User: What chemical problem does this site on the TIGR01244 family phosphatase from Massilia pose?

Expert: It combines a loop of exposed backbone groups with a helix bearing both greasy and charged side chains. A binder has to cover the nonpolar surface while compensating any polar groups it takes away from water. All structures and binding outcomes here are computational estimates, and none has been measured.

User: These are the sequences.

Target: MNIRYLDKEFAIAPQVAPGALPNLRDAGIATIICNRPDGEGNDQPSFAEVAEEARRHGVVAHYLPVVPGKITPRDVEAFAAIIADAPKPVLAYCRTGLRAETLWQLSDGLRQRGQSMAKGKA

Starting binder: GLTPAEERAMEDEFVELSADPLMARVPERVSERLGRALSDRSLARVGRRLGRRDPRLARRYRRAARRARQ

The predicted pose of the binder on its target:
Amino acid sequence: MNIRYLDKEFAIAPQVAPGALPNLRDAGIATIICNRPDGEGNDQPSFAEVAEEARRHGVVAHYLPVVPGKITPRDVEAFAAIIADAPKPVLAYCRTGLRAETLWQLSDGLRQRGQSMAKGKA
Amino acid sequence: GLTPAEERAMEDEFVELSADPLMARVPERVSERLGRALSDRSLARVGRRLGRRDPRLARRYRRAARRARQ
């Protein structure tokens, strides 16, 4: 399994197969985020298929598809918001993991401000 | 290492991402990832593909990717 941790509680991967969900759960993954639009590749499992296996194994699944070359500020904001509330660790995936990594890097400021605000308000 | 098919998938996706308006400001860490993961031949192919579209991005990419290999 080609999982790469970018942070203590955040990892990226290439396409997740539905059959990988038991292994992801055993590795401690609590949430997955799919950044790959359905229908992008010929042999691509649908998000629905991945999400059903996630549900069966107690893994929260979010669908936030982005098209390479068309990532918007709203996509970055949504990515940060999902991570803020999700059970950790979080695994985000796309075709190769690069879109997920890009969203992570682009959202860095939003994620840091969210952490500081939460601590300051608690 | 990556298999040749995995390298090609990373090459293609990175070049596709480079068309992203936000990618002109993407942190160098993504290019550094490619520098650590891809063969010299693959890195050169990416650089040529980027250079045909955006020479400034290609220069930034090459600098960051090479730095990661030091």

Each step is compared with the reference, the best design so far. First, binder L34, in the second helix, rests on target L98. My colleague thinks L34→F weakens binding. Is that true?

Expert: Yes, the prediction agrees. F34 still meets target L98, but contacts shift elsewhere, and binder E16 leaves target P68. The larger ring may disturb how the helices sit.

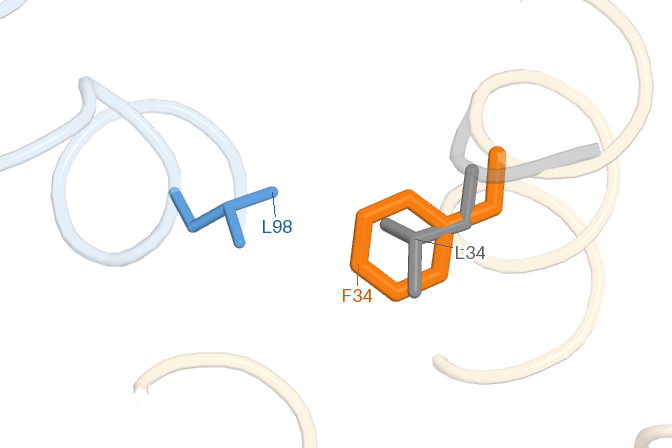
L34→F beside target L98, with the old side chain gray, the new one orange and the target blue. Each close-up shows one of several predicted models, with close polar atoms joined by dashes; some don't hold up in repeat predictions, and the text doesn't count them.

User: Binder E16, in the first helix, lies against target P68. How does E16→D look?

Expert: Promising: predicted binding improves, and this becomes the reference. D16 keeps the P68 contact, and its backbone gains a hydrogen bond to the backbone of target G69. The shorter side chain probably lets the main chains approach.

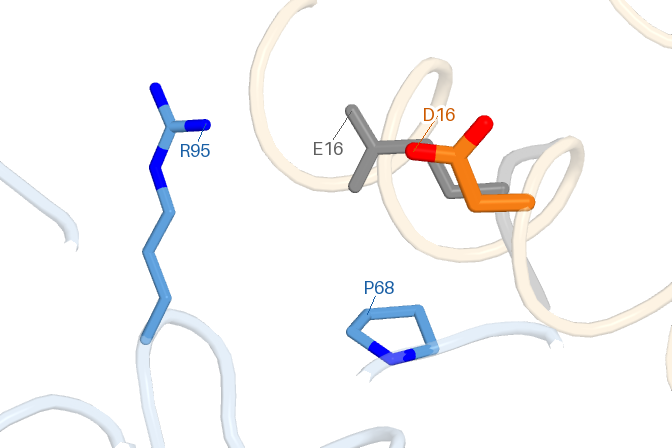
E16→D with target P68 and R95.

User: Binder M10, in the first helix, covers target T96 and L98. After M10→E, how well does it bind?

Expert: Probably far less well, and no reliable bound arrangement emerges. A carboxylate is likely costly to bury where methionine covered a leucine.

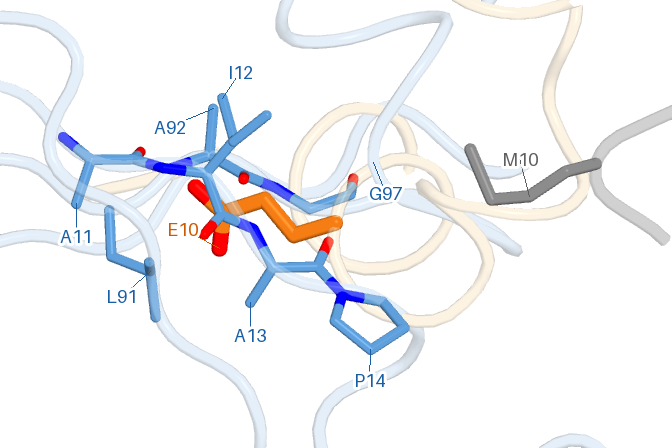
M10→E overlaid on the reference pose, near target residues including A13, Y93 and G97.

User: Binder E13 hydrogen-bonds to target T96, touches L98 and forms a salt bridge with R99. Binder R33 pairs with target E101, near the like-charged R4. Does E13→Y with R33→A weaken binding?

Expert: Yes, in the prediction, and the binder docks differently. Y13 moves to target G69, I71 and L106, hydrogen-bonding to the I71 backbone, while A33 merely touches E101. Losing both salt bridges could explain it, but the substitutions' effects can't be separated.

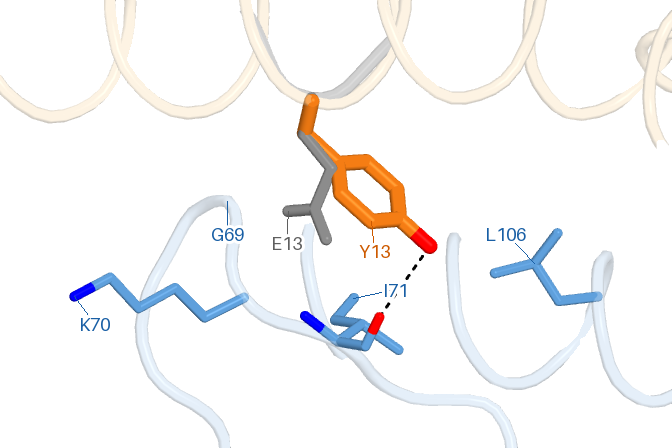
E13→Y with target G69, K70, I71 and L106, the old binder overlaid on the new pose.

User: Binder L22, early in the second helix, nestles against target I71, T72 and L106. Is my colleague right that L22→P binds more poorly?

Expert: Yes, predicted binding falls sharply, with no convincing placement of the binder. Proline lacks leucine's reach and constrains the backbone, and either could matter.

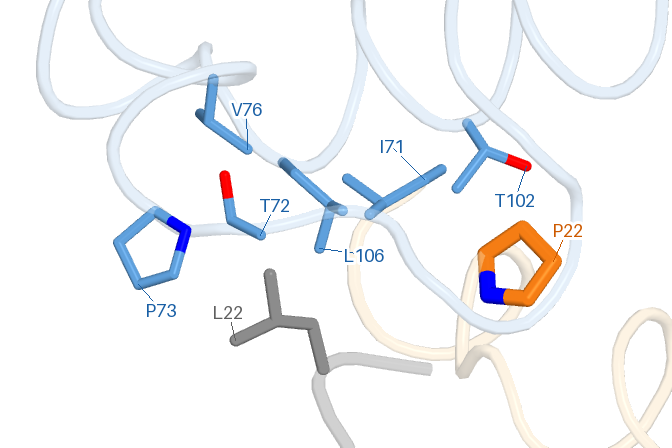
L22→P overlaid on the reference pose, near target I71, T72 and L106.

User: Binder R29, in the second helix, leans on target Q105. How does R29→L look?

Expert: Poor; computed binding deteriorates. L29 still touches Q105, but binder M23 loses contact with target T102. A long, polar side chain may suit a glutamine neighbor better.

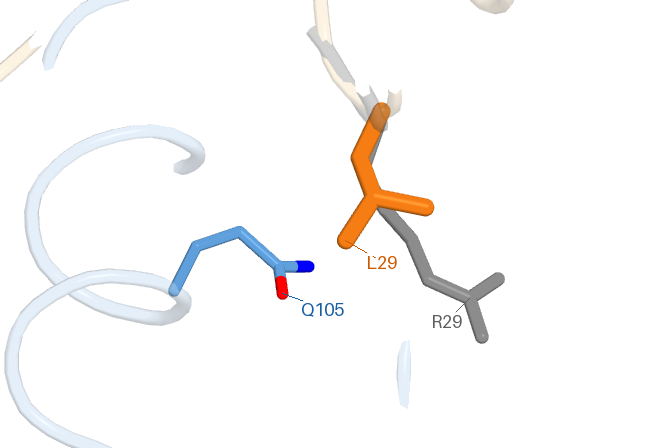
R29→L beside target Q105.

User: Back to binder M10, on target T96 and L98. How well does it bind after M10→S?

Expert: Probably much less well, with no dependable docked structure. Serine is uncharged, so glutamate's charge may not have been the whole problem. Both substitutions remove nonpolar cover from this patch.

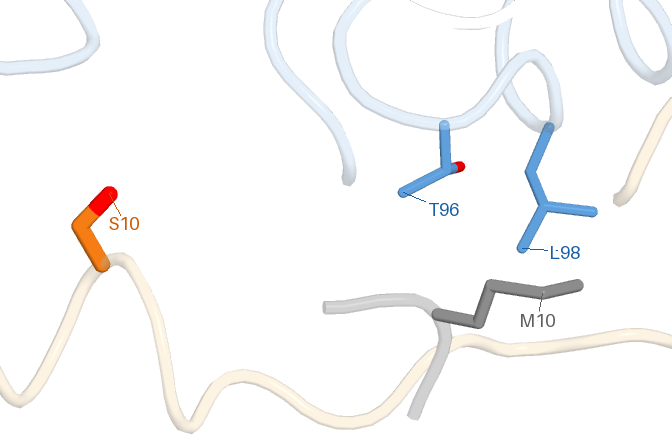
M10→S overlaid on the reference pose, with target T96 and L98.

User: Binder E13 engages target T96, L98 and R99, and binder L22 meets I71, T72 and L106. Does E13→M with L22→V make a weaker binder?

Expert: Yes, far weaker by prediction, and the pose is uncertain. Methionine cannot form the salt bridge and valine is shorter than leucine, so either could be responsible.

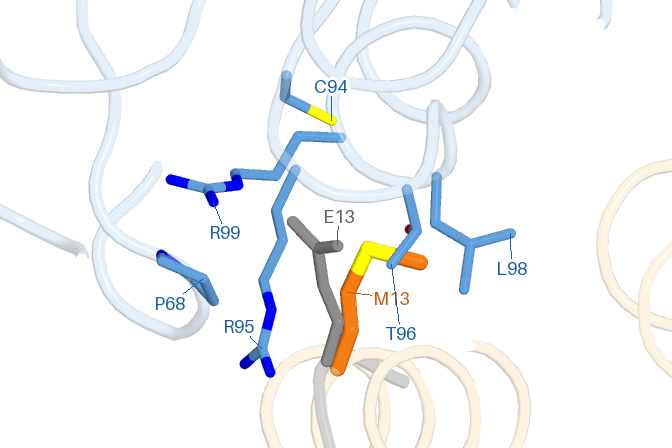
E13→M overlaid on the reference pose, near target T96, L98 and R99.

User: Binder L22 still has those partners, and its neighbor M23 touches target T102. My colleague expects L22→F with M23→F to bind worse. Your opinion?

Expert: No, predicted binding is comparable, and the reference stays. F22 shifts to target T72 and P73, while F23 covers I71, T72, V76 and L106. The second ring seems to take over the leucine's job.

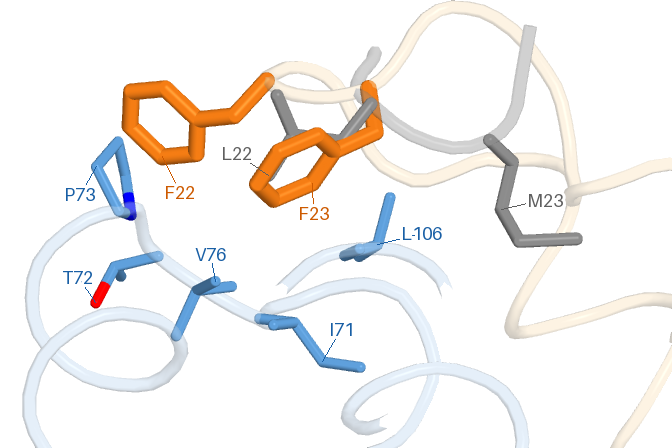
L22→F and M23→F with target I71, T72, P73, V76 and L106, the old binder overlaid on the new pose.

User: Binder D20, in the loop between the helices, sits against target G69 and I71 and hydrogen-bonds to the I71 backbone. How does D20→F look?

Expert: Very poor; modelled binding drops steeply. F20 touches target G69 and K70 without that hydrogen bond, and binder L22 loses I71. The ring is probably too bulky and nonpolar for this stretch of backbone.

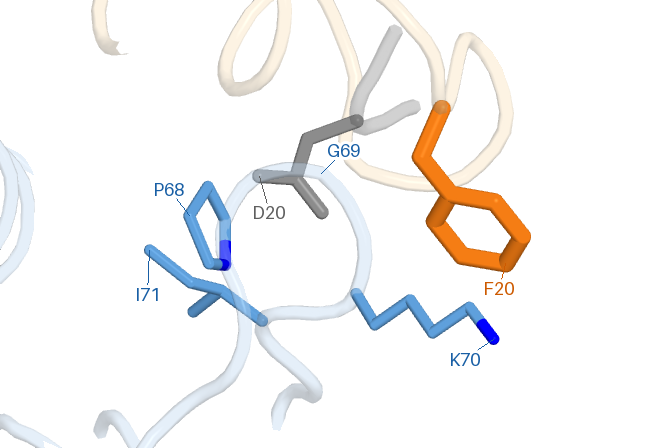
D20→F beside the target loop from P68 to I71.

User: And after D20→N, at that same contact with target G69 and I71?

Expert: It probably binds about as well as before, so D20 stays. N20 keeps those contacts and the hydrogen bond, adding another to the target P68 backbone. Small size and polarity appear to matter more than charge.

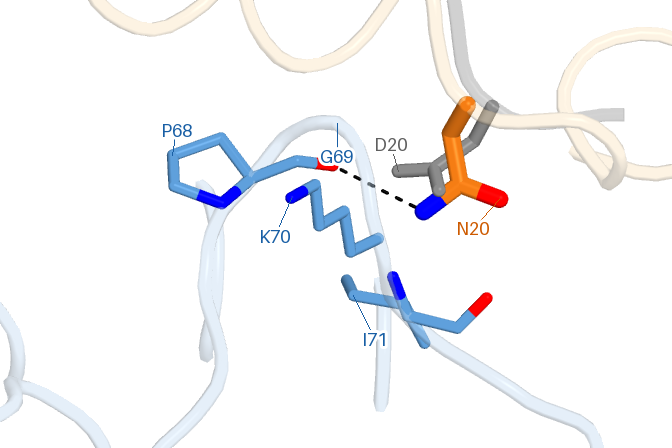
D20→N with target P68, G69, K70 and I71.

User: Does D20→W, against the same target loop, weaken binding?

Expert: Yes, greatly, according to the prediction. W20 retains the target G69 and I71 contacts and the hydrogen bond, and even reaches L106. Those contacts don't explain the loss, though both aromatic substitutions suggest bulk fits badly here.

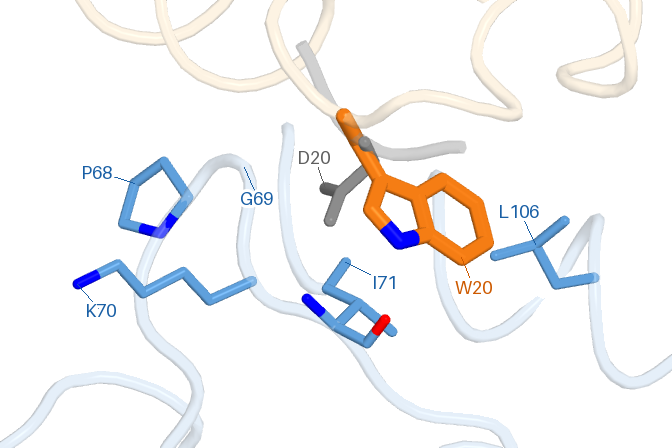
D20→W with the target loop from P68 to I71, and L106.

User: In the second helix, binder R25 has no steady partner, and binder V30 touches target E101. My colleague suspects R25→L with V30→M binds more poorly. Does it?

Expert: No, it is predicted to bind more strongly, and both substitutions enter the reference. L25 meets target L106, and M30 spans E101 and T102, although binder M23 gives up T102. Fuller nonpolar cover of the target helix is a plausible reason, but neither substitution can take the credit alone.

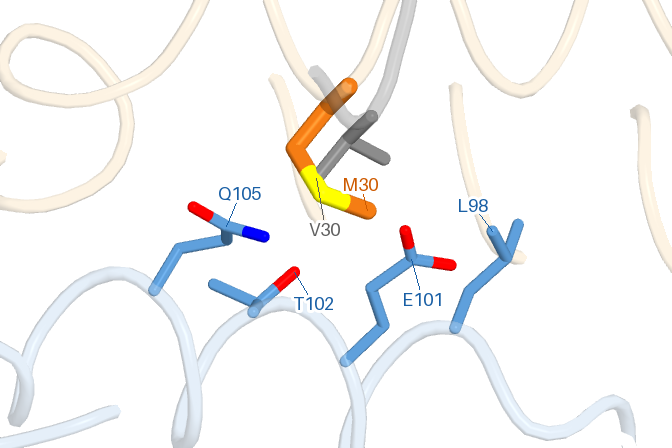
V30→M with target L98, E101, T102 and Q105.

User: Binder P27, in the second helix, has no lasting target contact in this reference. How does P27→V look?

Expert: Favorable: computed binding improves, making this the new reference. V27 has no steady contact either, but binder R29 gains a salt bridge to target D108. Removing a proline may relax the helix and reposition its neighbors.

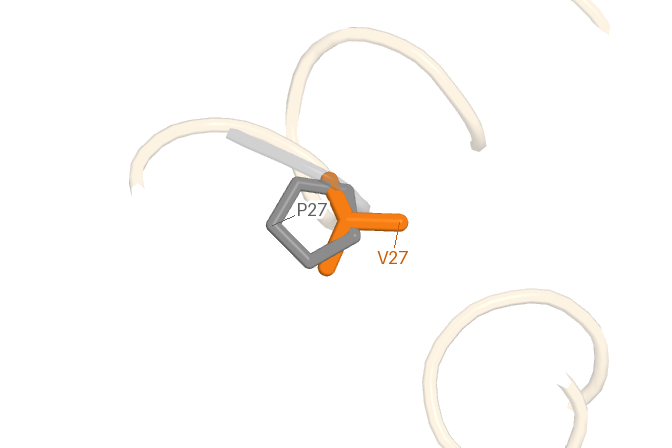
P27→V, with no target residue close enough to be drawn.

User: Binder L17, in the first helix, fits among target P68, L98 and R99. After L17→F, how well does it bind?

Expert: Probably far less well. F17 keeps those partners and adds target T102, but binder D16 loses its backbone bond to G69 and binder L22 leaves P73. The ring may wedge the binder away from the target loop.

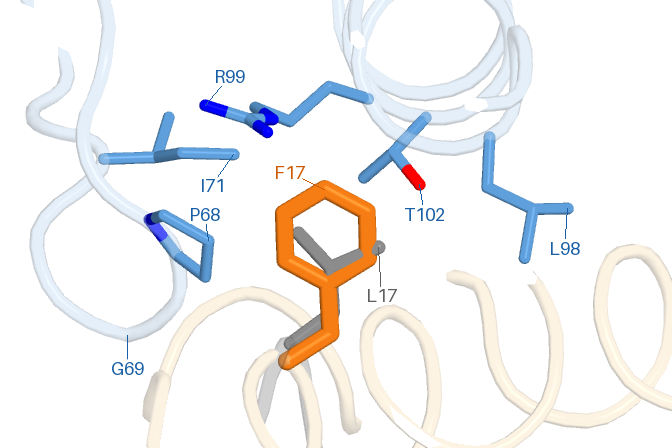
L17→F with target P68, G69, L98, R99 and T102.

User: Binder F14 only grazes target L98, and binder R33 pairs with E101 near R4. Does F14→L with R33→K weaken binding?

Expert: Yes, severely in the prediction, with no trustworthy complex. F14 might support the binder's own fold, or lysine might pair less well than arginine. This step can't distinguish the two.

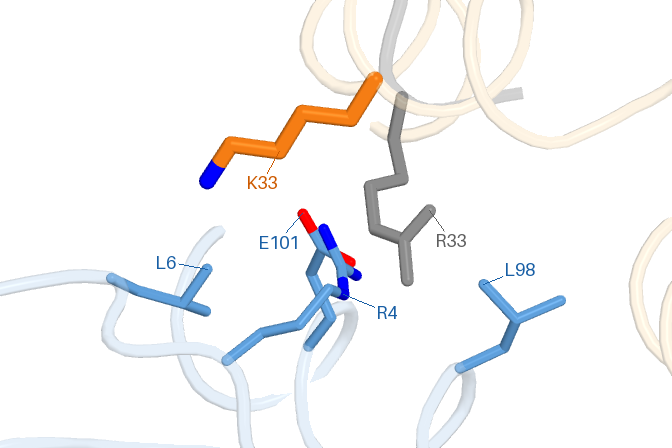
R33→K near target R4, L6, L98 and E101.

User: Binder V26 contacts target Q105 and L106, and binder M30 now covers L98, E101 and T102. My colleague thinks V26→I with M30→A is worse. Do you agree?

Expert: Yes, predicted binding is much poorer. I26 adds target T102, but A30 just brushes Q105, and binder R29 loses its hydrogen bond to Q105. The gap left by methionine is a likely cause, though isoleucine may contribute.

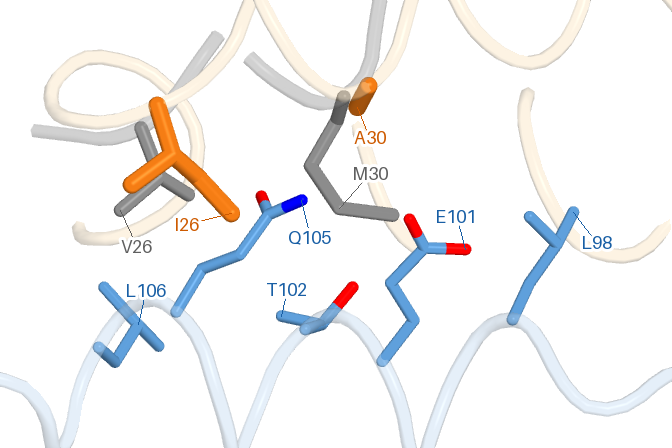
V26→I and M30→A with target L98, E101, T102, Q105 and L106.

User: Binder D20 holds the target loop at G69 and I71, while binder M30 lies on L98, E101 and T102. How does D20→N with M30→W look?

Expert: Very poor; expected binding falls a long way. W30 keeps methionine's partners and hydrogen-bonds to target T102 and Q105. However, N20 keeps its I71 backbone bond with less packing, and binder D16, L22 and R29 lose their links to target G69, P73 and Q105, the last a hydrogen bond. Since D20→N alone was tolerated earlier, tryptophan's bulk is the likelier cause.

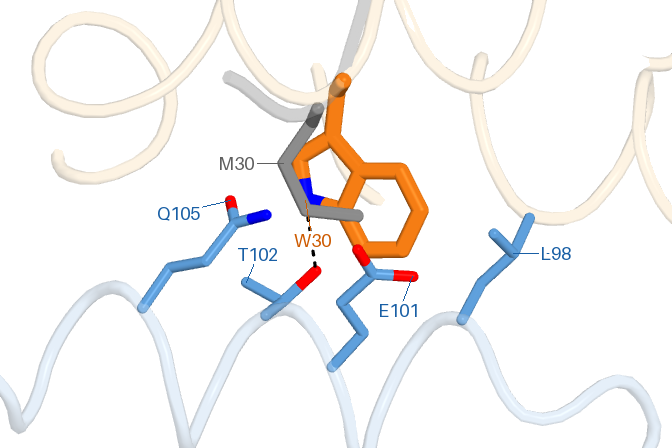
M30→W with target L98, E101, T102 and Q105.

User: Which design is best overall?

Expert: The one carrying E16→D, R25→L, P27→V and V30→M. Its interface is confidently modelled, and its predicted binding is far better than the starting binder's.

Final binder: GLTPAEERAMEDEFVDLSADPLMALVVERMSERLGRALSDRSLARVGRRLGRRDPRLARRYRRAARRARQ

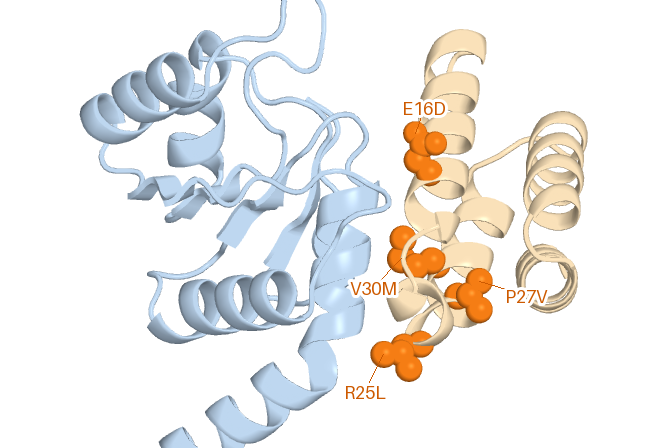
The final complex, with the target pale blue, the binder pale orange and the side chains that differ from the start as orange spheres.

User: So what does this target want from a binder?

Expert: The predictions favor nonpolar side chains of moderate size along the target helix. Binder M10, L17, M30 and L34 surround target L98, while binder L22, L25 and V26 cover target L106. At the target loop, they favor the short D16, whose backbone bonds to G69, and a small polar residue, aspartate or asparagine, at binder position 20.

Charged partners complete the modelled interface: binder E13 with target R99 and T96, binder R29 with target Q105 and D108, and binder R33 with target E101. E13 and R33 were only changed alongside other residues, so their individual importance is less certain.

The predictions argue against polar replacements for binder M10, leucine at 29, proline at 22 or 27, and aromatic rings at 17, 20 or 34. Paired substitutions also suggest avoiding very small or very large residues at 30. Extra contacts from a bulky side chain can come at the expense of its neighbors' fit.